The target is a resolvase/invertase-type recombinase catalytic domain-containing protein from Clostridium.

Target sequence: MININGKISIYIRKENKLENLKTGYGRLQWLKYELEDNKETVNIFVDEYKKCSKMIELIKEIKEGSIDNLLIWSIDDIDKDYVAELANVITKYEIPIISFCESSSWINHVINESIKVA

Starting binder sequence: GRKERLEKKKEIIKKMKKIVENMPAASKLLQDAIEFIEKKIEEMEDEEDEEEVEEMLVDLYYAVKPRGEMPEYRKFPEEFYKLMEKLVQ

In silico complex, binder last:
């Protein structure tokens, strides 16, 4: 169950050039199905395979106060070059992060370890 | 040809469906996804339909792919993942 306060933003990145994400049961549709009962509005950040332009936009919007909750499919969607920066901004601005695939304790552990490296 | 590729996909989907039906941990969403794709393959008429099915299969592959350090990805037998790999080839 996603946090009930505020809007939920999704970040997901294609893992292959051929992945659509939006076909009947693609990963993005699984995330949307999980939110069906909880939210009216969702900002969705989708990066193409090996691209990070939407991660950059997400970080900017966190700093601008436009993000209340962050939902990801997996920590694997976050490019290695951006894990530490994302961890620092979500911690600084107190943005809860929820992973569909990883447990709450694991995703928060990864975030806390990533802050130490920065 | 196309007819041969279609029959191979139908066989693989049936094997995957049987594996999922016999697993207590399989999600309802996964079962629905497999049944939906099976129906699309049976209704396939042209090249556009084949491309749609192939996109759906790639999407399913990444939806079921094991992830992270948590053991959730251990819920399916290795045979299931081998069938998924064959299905997207």
């Amino acid at each position: 169950m996603i946090n009930i306060n505020g809007k939920i933003s999704i970040y997901i990145r294609k893992e292959n050039k051929l992945e659509n994400l939006k076909t009947g049961y693609g990963r993005l549709q699984w995330l949307k199905y999980e939110l069906e009962d909880n939210k009216e509005t969702v900002n969705i950040f989708v990066d193409e395979y090996k691209k990070c332009s939407k991660m950059i936009e997400l970080i900017k919007e966190i700093k601008e106060g436009s993000i209340d909750n962050l939902l990801i499919w997996s920590i694997d969607d976050i490019d290695k070059d951006y894990v530490a920066e994302l961890a620092n901004v979500i911690t600084k601005y107190e943005i809860p992060i929820i992973s569909f695939c990883e447990s709450s304790s694991w995703i928060n552990h990864v975030i806390n370890e990533s802050i130490k490296v920065a | 040809g196309r007819k041969e590729r279609l029959e191979k996909k139908k066989e693989i989907i049936k094997k995957m469906k049987k594996i999922v039906e016999n697993m207590p941990a399989a999600s309802k969403l996964l079962q629905d996804a497999i049944e939906f794709i099976e129906k699309k393959i049976e209704e396939m008429e042209d090249e556009e339909d084949e491309e749609e099915v192939e996109e759906m299969l790639v999407d399913l592959y990444y939806a079921v792919k094991p992830r992270g350090e948590m053991p959730e990805y251990r819920k399916f037998p290795e045979e299931f993942y081998k069938l998924m790999e064959k299905l997207v080839q």

All structures and binding effects described here are computed, and none are measured.

The first variant changes binder Lys28 to Arg in helix 2 and Met84 to Ala in helix 4, where neither residue holds a steady target contact. Its predicted affinity comes out ahead of the starting design, and both changes are carried forward. The new side chains also stay off the target, but binder Leu30, Glu55 and Arg67 gain contacts with target Trp30, Asn20 and Ser74, respectively, suggesting an indirect effect.

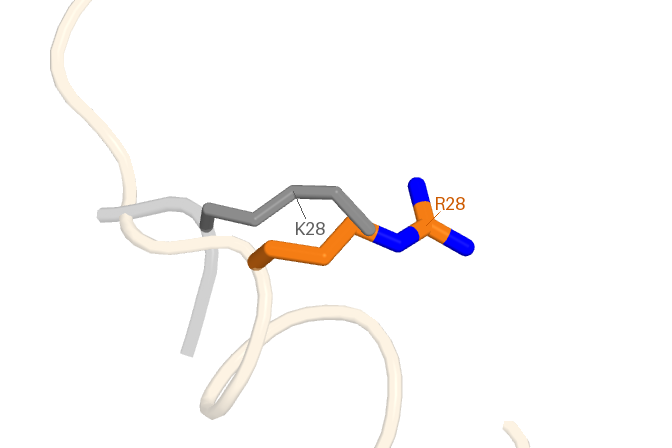
Binder Lys28 to Arg, with the old side chain gray and the new one orange; target residues, blue in close-ups, are too distant to appear. In every panel, a dashed line is a polar contact in that particular model; the discussion ignores those that don't recur across predictions.

Next come binder Tyr62 to Asp and Arg67 to Asn. In helix 3, Tyr62 lies against target Glu15, Asn16 and Glu19 and hydrogen bonds to Asn16, while the loop residue Arg67 forms salt bridges with target Glu15 and Asp76. Modeling suggests that the binder loses much of its affinity. It cannot be placed with confidence, plausibly because an acidic surface now meets an added negative charge and one fewer positive charge.

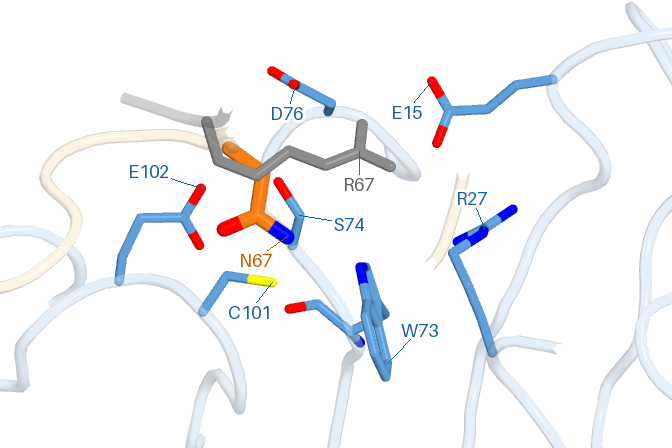
Binder Arg67 to Asn, overlaid on the earlier pose, with target Glu15, Arg27 and Asp76.

Binder Arg67 to Glu is paired with Met70 to Ile, replacing the salt-bridging arginine and a loop residue that grazes target Cys101. The predicted binding call is a loss. Ile70 remains peripheral, whereas Glu67 hydrogen bonds to target Trp73 but sits near target Glu15, Asp76 and Asp77. Repulsion is the likely cost.

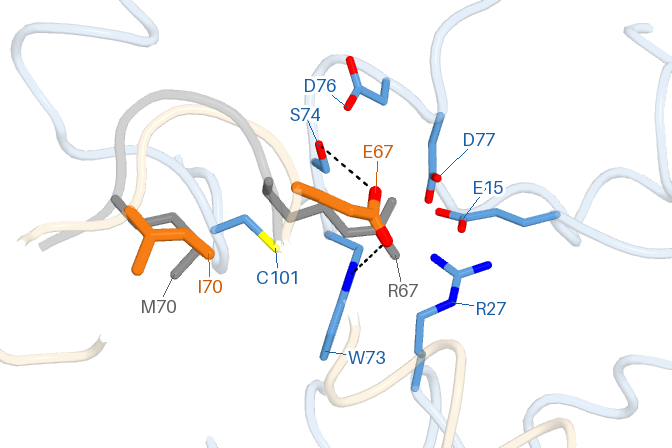
Binder Arg67 to Glu and Met70 to Ile, with target Glu15, Trp73, Asp76, Asp77 and Cys101.

Another variant combines binder Glu55 to Ser and Arg74 to Phe. Glu55, in helix 3, hydrogen bonds to target Asn20; the loop residue Arg74 hydrogen bonds to the backbone of target Phe100 and touches Cys101. In silico, the pair should lower affinity. Ser55 makes a backbone hydrogen bond with target Thr23, and Phe74 meets target Trp30 and Phe100, but these contacts apparently do not repay the lost polar ones.

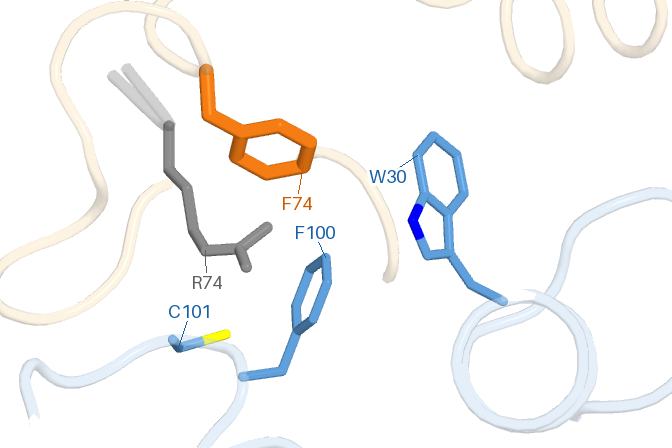
Binder Arg74 to Phe, with target Trp30, Phe100 and Cys101.

Binder Tyr62 to Ile alters the contact with target Glu15, Asn16 and Glu19. It comes with Glu69 to Lys, at a loop position that rests on target Trp106 and shares a backbone hydrogen bond with target Ser103. The changes are predicted to compromise affinity. Ile62 reaches target Arg27 but leaves Asn16, and Lys69 retains only the Trp106 contact. Either missing hydrogen bond could contribute.

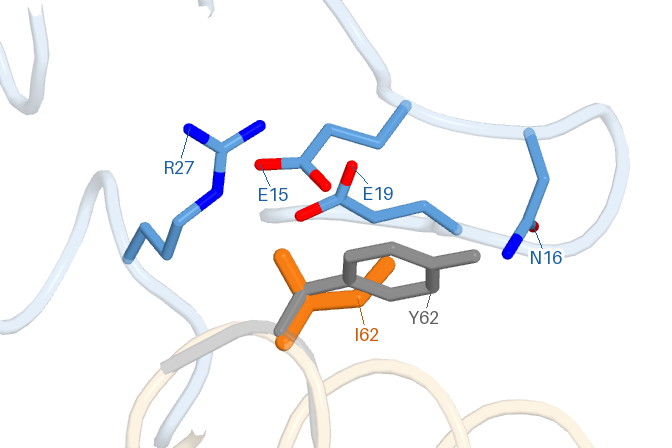
Binder Tyr62 to Ile, with target Glu15, Asn16, Glu19 and Arg27.

Binder Asp59 to Val accompanies Glu69 to Trp. Glu69 adjoins target Ser103 and Trp106, while Asp59, in helix 3, hydrogen bonds to the backbone of target Asn20, Leu21 and Thr23. Introduced together, they give a reduced modeled affinity. The binder adopts a different pose, with Val59 against target Trp30 and Trp73, and Trp69 against target Ile75, Asp76, Lys80 and Val83. Valine's side chain cannot accept hydrogen bonds, which may release an anchor.

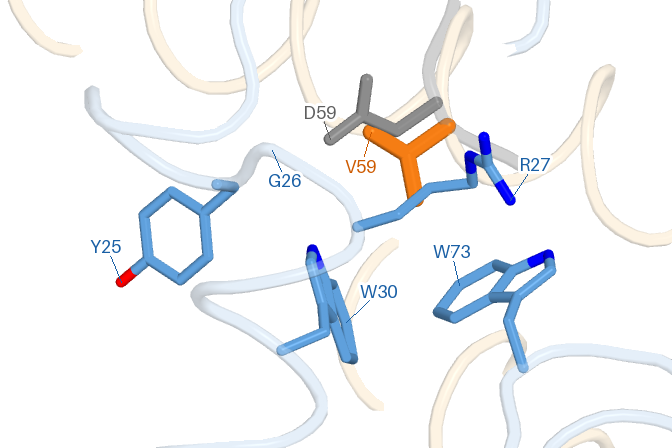
Binder Asp59 to Val, with the old binder overlaid on the new pose, near target Tyr25, Trp30 and Trp73.

Binder Phe36 to Val and Glu55 to Arg replace a helix 2 residue that brushes target Tyr25 and the partner of target Asn20. Predicted affinity comes out about even with the running best, which is retained. Val36 contacts target Tyr25 and Arg55 contacts target Leu18, while binder Asp59 loses two backbone hydrogen bonds. Gains and losses may cancel.

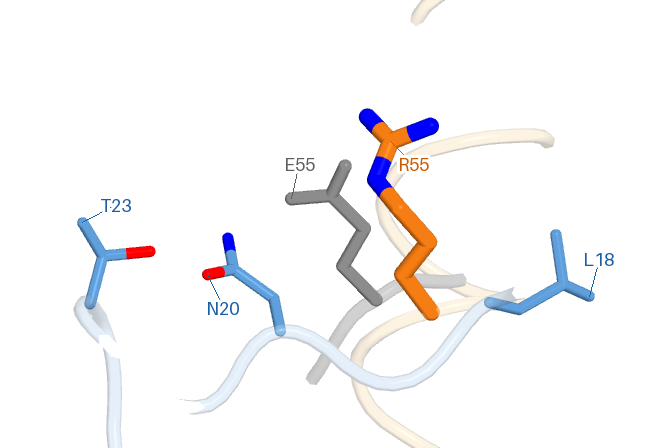
Binder Glu55 to Arg, with target Leu18, Asn20 and Thr23.

Binder Leu30 to Gln, in helix 2, is tried with Glu69 to Val; the original residues lie on target Trp30 and Trp106, respectively. Modeling suggests that the binder loses affinity. Gln30 has no lasting contact, and the helix 2 contacts rearrange. Val69 keeps target Trp106 but loses the bond to Ser103, so weaker nonpolar packing and an altered loop are both possible causes.

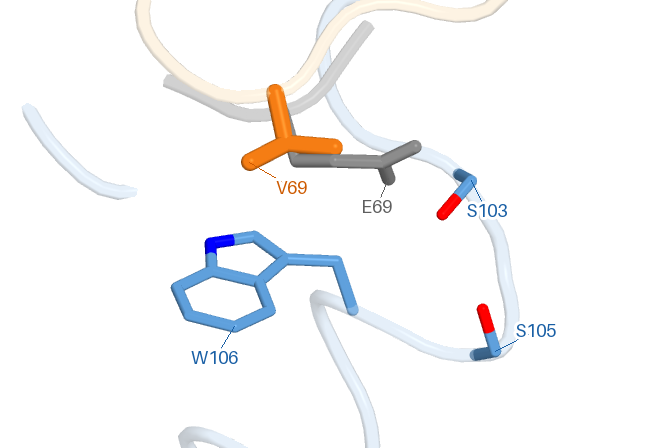
Binder Glu69 to Val, with target Ser103, Ser105 and Trp106.

Two loop changes follow, binder Lys65 to Ala and Gly68 to Asp. Lys65 forms a salt bridge with target Glu15, and Gly68 lightly touches target Glu102. The computed binding call is a large loss. Neither replacement engages the target, and the pose shifts. The variant probably suffers from the missing salt bridge, from an acid replacing a flexible glycine near Glu102, or from both.

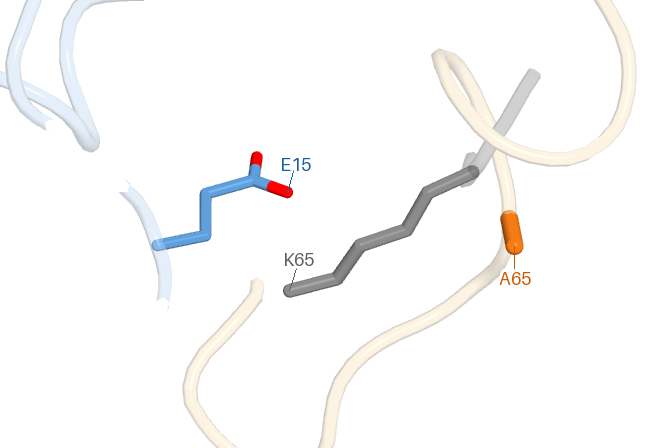
Binder Lys65 to Ala, with target Glu15.

Binder Leu30 to Tyr and Tyr62 to Ala alter the contacts with target Trp30 and with target Glu15, Asn16 and Glu19, respectively. In silico, they should lower affinity. Tyr30 still meets target Trp30, but Ala62 touches only target Glu15 and Arg27. Like isoleucine, alanine may lack the reach and hydrogen bonding that suit this polar loop.

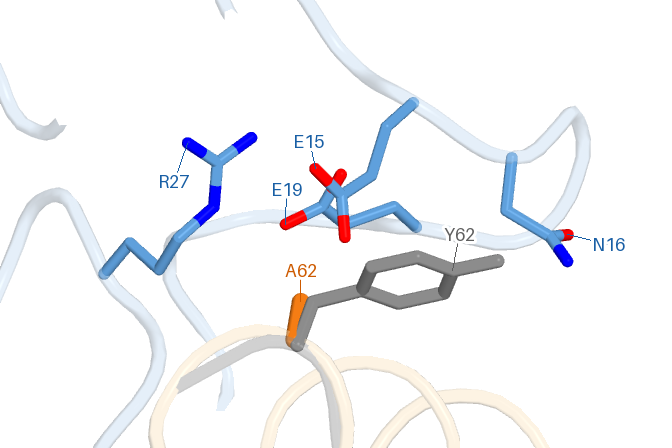
Binder Tyr62 to Ala, with target Glu15, Asn16, Glu19 and Arg27.

Binder Leu30 to Phe is combined with Glu69 to Lys, at the positions facing target Trp30 and Trp106. The pair is predicted to compromise affinity severely. Both tryptophan contacts survive, but the bond to target Ser103 disappears, as does the salt bridge from binder Arg67 to target Asp76. A disturbed binder loop could be responsible, although the added bulk at position 30 may contribute.

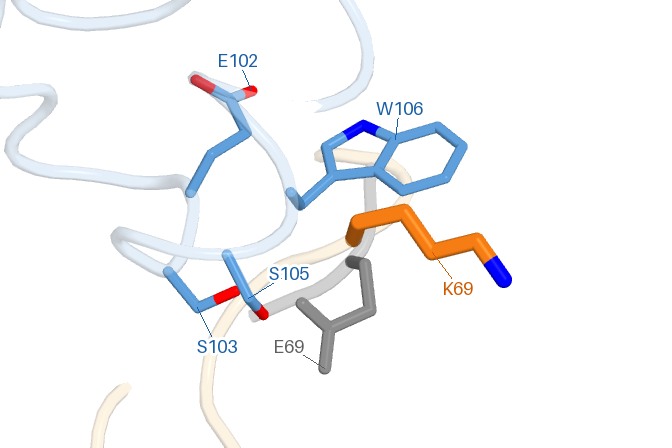
Binder Glu69 to Lys, with target Glu102, Ser103 and Trp106.

Binder Ala63 to Arg replaces a small helix 3 residue against target Trp30, while Arg74 to Met replaces the hydrogen bond donor to target Phe100. Together they give a greatly reduced predicted affinity. Arg63 contacts target Tyr25, Trp30 and Trp73 and bonds to the Tyr25 backbone, yet binder Leu30 and Glu55 lose contacts, suggesting crowding. Met74, like phenylalanine earlier, keeps some packing without the hydrogen bond.

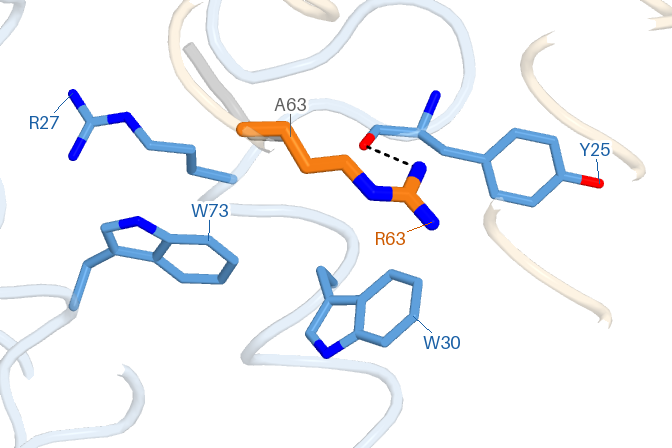
Binder Ala63 to Arg, with target Tyr25, Arg27, Trp30 and Trp73.

Binder Leu29 to Val shortens a helix 2 side chain lying on target Trp30 and Tyr33, and Arg67 to Ile replaces the partner of target Glu15 and Asp76. Predicted affinity comes out far behind the running best. No reliable pose emerges, perhaps because aromatic packing and charge pairing are weakened at once.

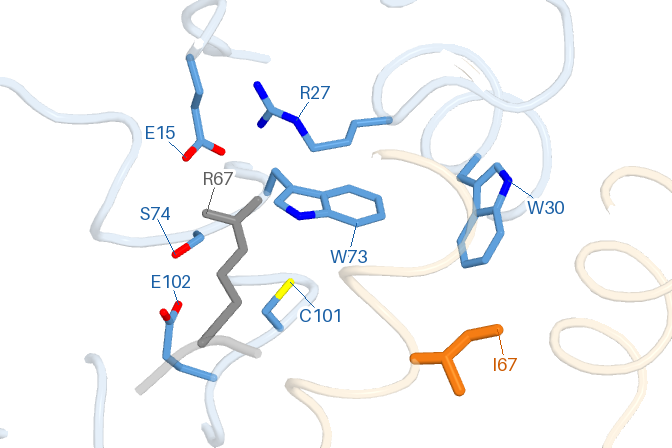
Binder Arg67 to Ile, overlaid on the earlier pose, with target Glu15, Arg27 and Trp73.

Binder Met44 to Glu, in a loop, and Glu85 to Lys, in helix 4, involve residues without steady target contacts. Modeling suggests that the binder gains affinity, and both changes are carried forward. Neither new residue engages the target. However, binder Leu30 moves from target Trp30 to Tyr25, binder Leu60 joins it there, and binder Ala33 meets target Gly24, while binder Glu55 leaves target Asn20. Closer packing around Tyr25 may underlie the gain, though the contacts do not show how it arises.

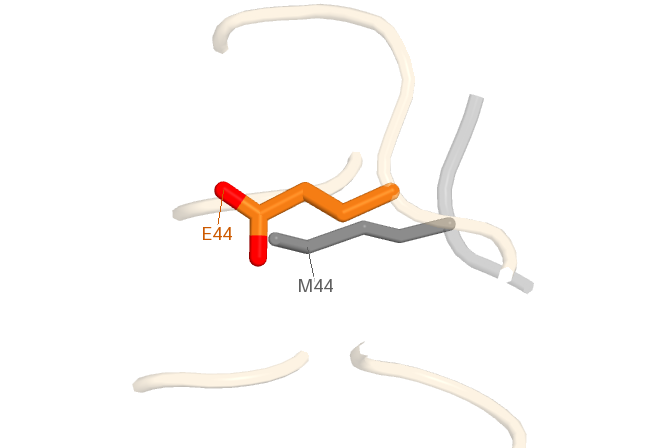
Binder Met44 to Glu, with no target residue near enough to draw.

Binder Ile19 to Leu in helix 1 and Val88 to Leu in helix 4 also concern residues off the interface. The predicted binding call is a large loss. Both leucines stay clear of the target, but the newly gained contacts with target Gly24 and Tyr25 vanish, although binder Phe36 now touches Tyr25. Altered packing within the binder is a possible cause.

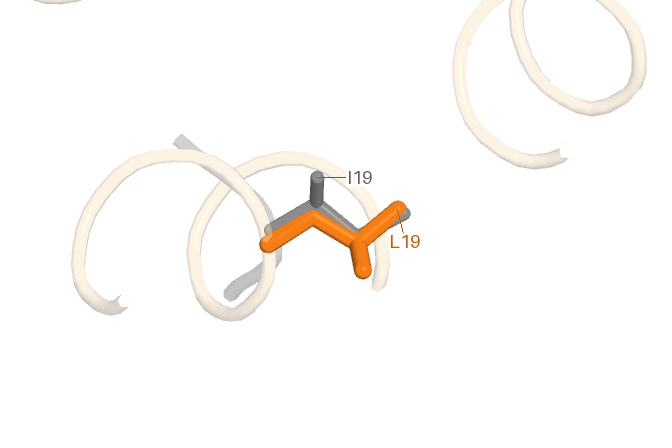
Binder Ile19 to Leu, with no target residue in range.

Binder Lys39 to Glu in helix 2 and Tyr73 to Lys in a loop again replace residues lacking stable target contacts. In silico, they should lower affinity sharply. Neither replacement contacts the target. The same Gly24 and Tyr25 contacts are lost, binder Leu30 returns to target Trp30, and binder Asp32 and Phe36 meet Tyr25. This suggests an indirect effect, whose origin the contacts leave unexplained.

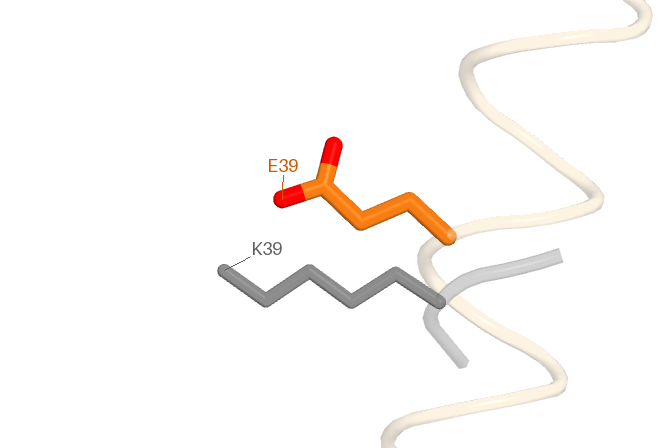
Binder Lys39 to Glu, with no target residue close enough to show.

The best design overall carries Lys28 to Arg, Met44 to Glu, Met84 to Ala and Glu85 to Lys. It has a confidently modeled interface and is predicted to bind far better than the start.

Final binder sequence: GRKERLEKKKEIIKKMKKIVENMPAASRLLQDAIEFIEKKIEEEEDEEDEEEVEEMLVDLYYAVKPRGEMPEYRKFPEEFYKLAKKLVQ

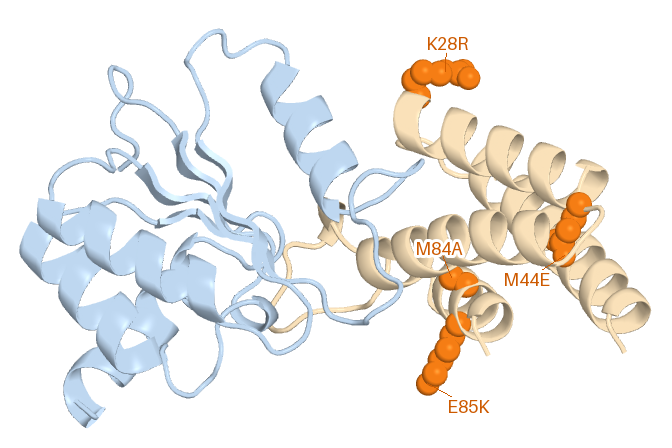
The final complex, with the target pale blue, the binder pale orange and the changed side chains as orange spheres.

Because changes came in pairs, preferences at single positions remain inferences. The predictions favor nonpolar cover for target Tyr25 and Trp30, supplied by binder Leu29, Leu30, Ala33, Leu60, Val64, Phe76 and a small Ala63. They favor positive side chains at binder Lys65 and Arg67, facing target Glu15 and Asp76, and a large, polar aromatic at binder Tyr62. They also favor keeping binder Asp59, Glu69 and Arg74, which hydrogen bond to the target backbone at Asn20 to Thr23, Ser103 and Phe100, respectively.

The predictions disfavor new acids near the target's acidic patch, bulk at binder position 63, and exchanging these hydrogen bonds for nonpolar contacts. Positions off the interface also deserve care, since they supply both predicted gains and two of the large losses.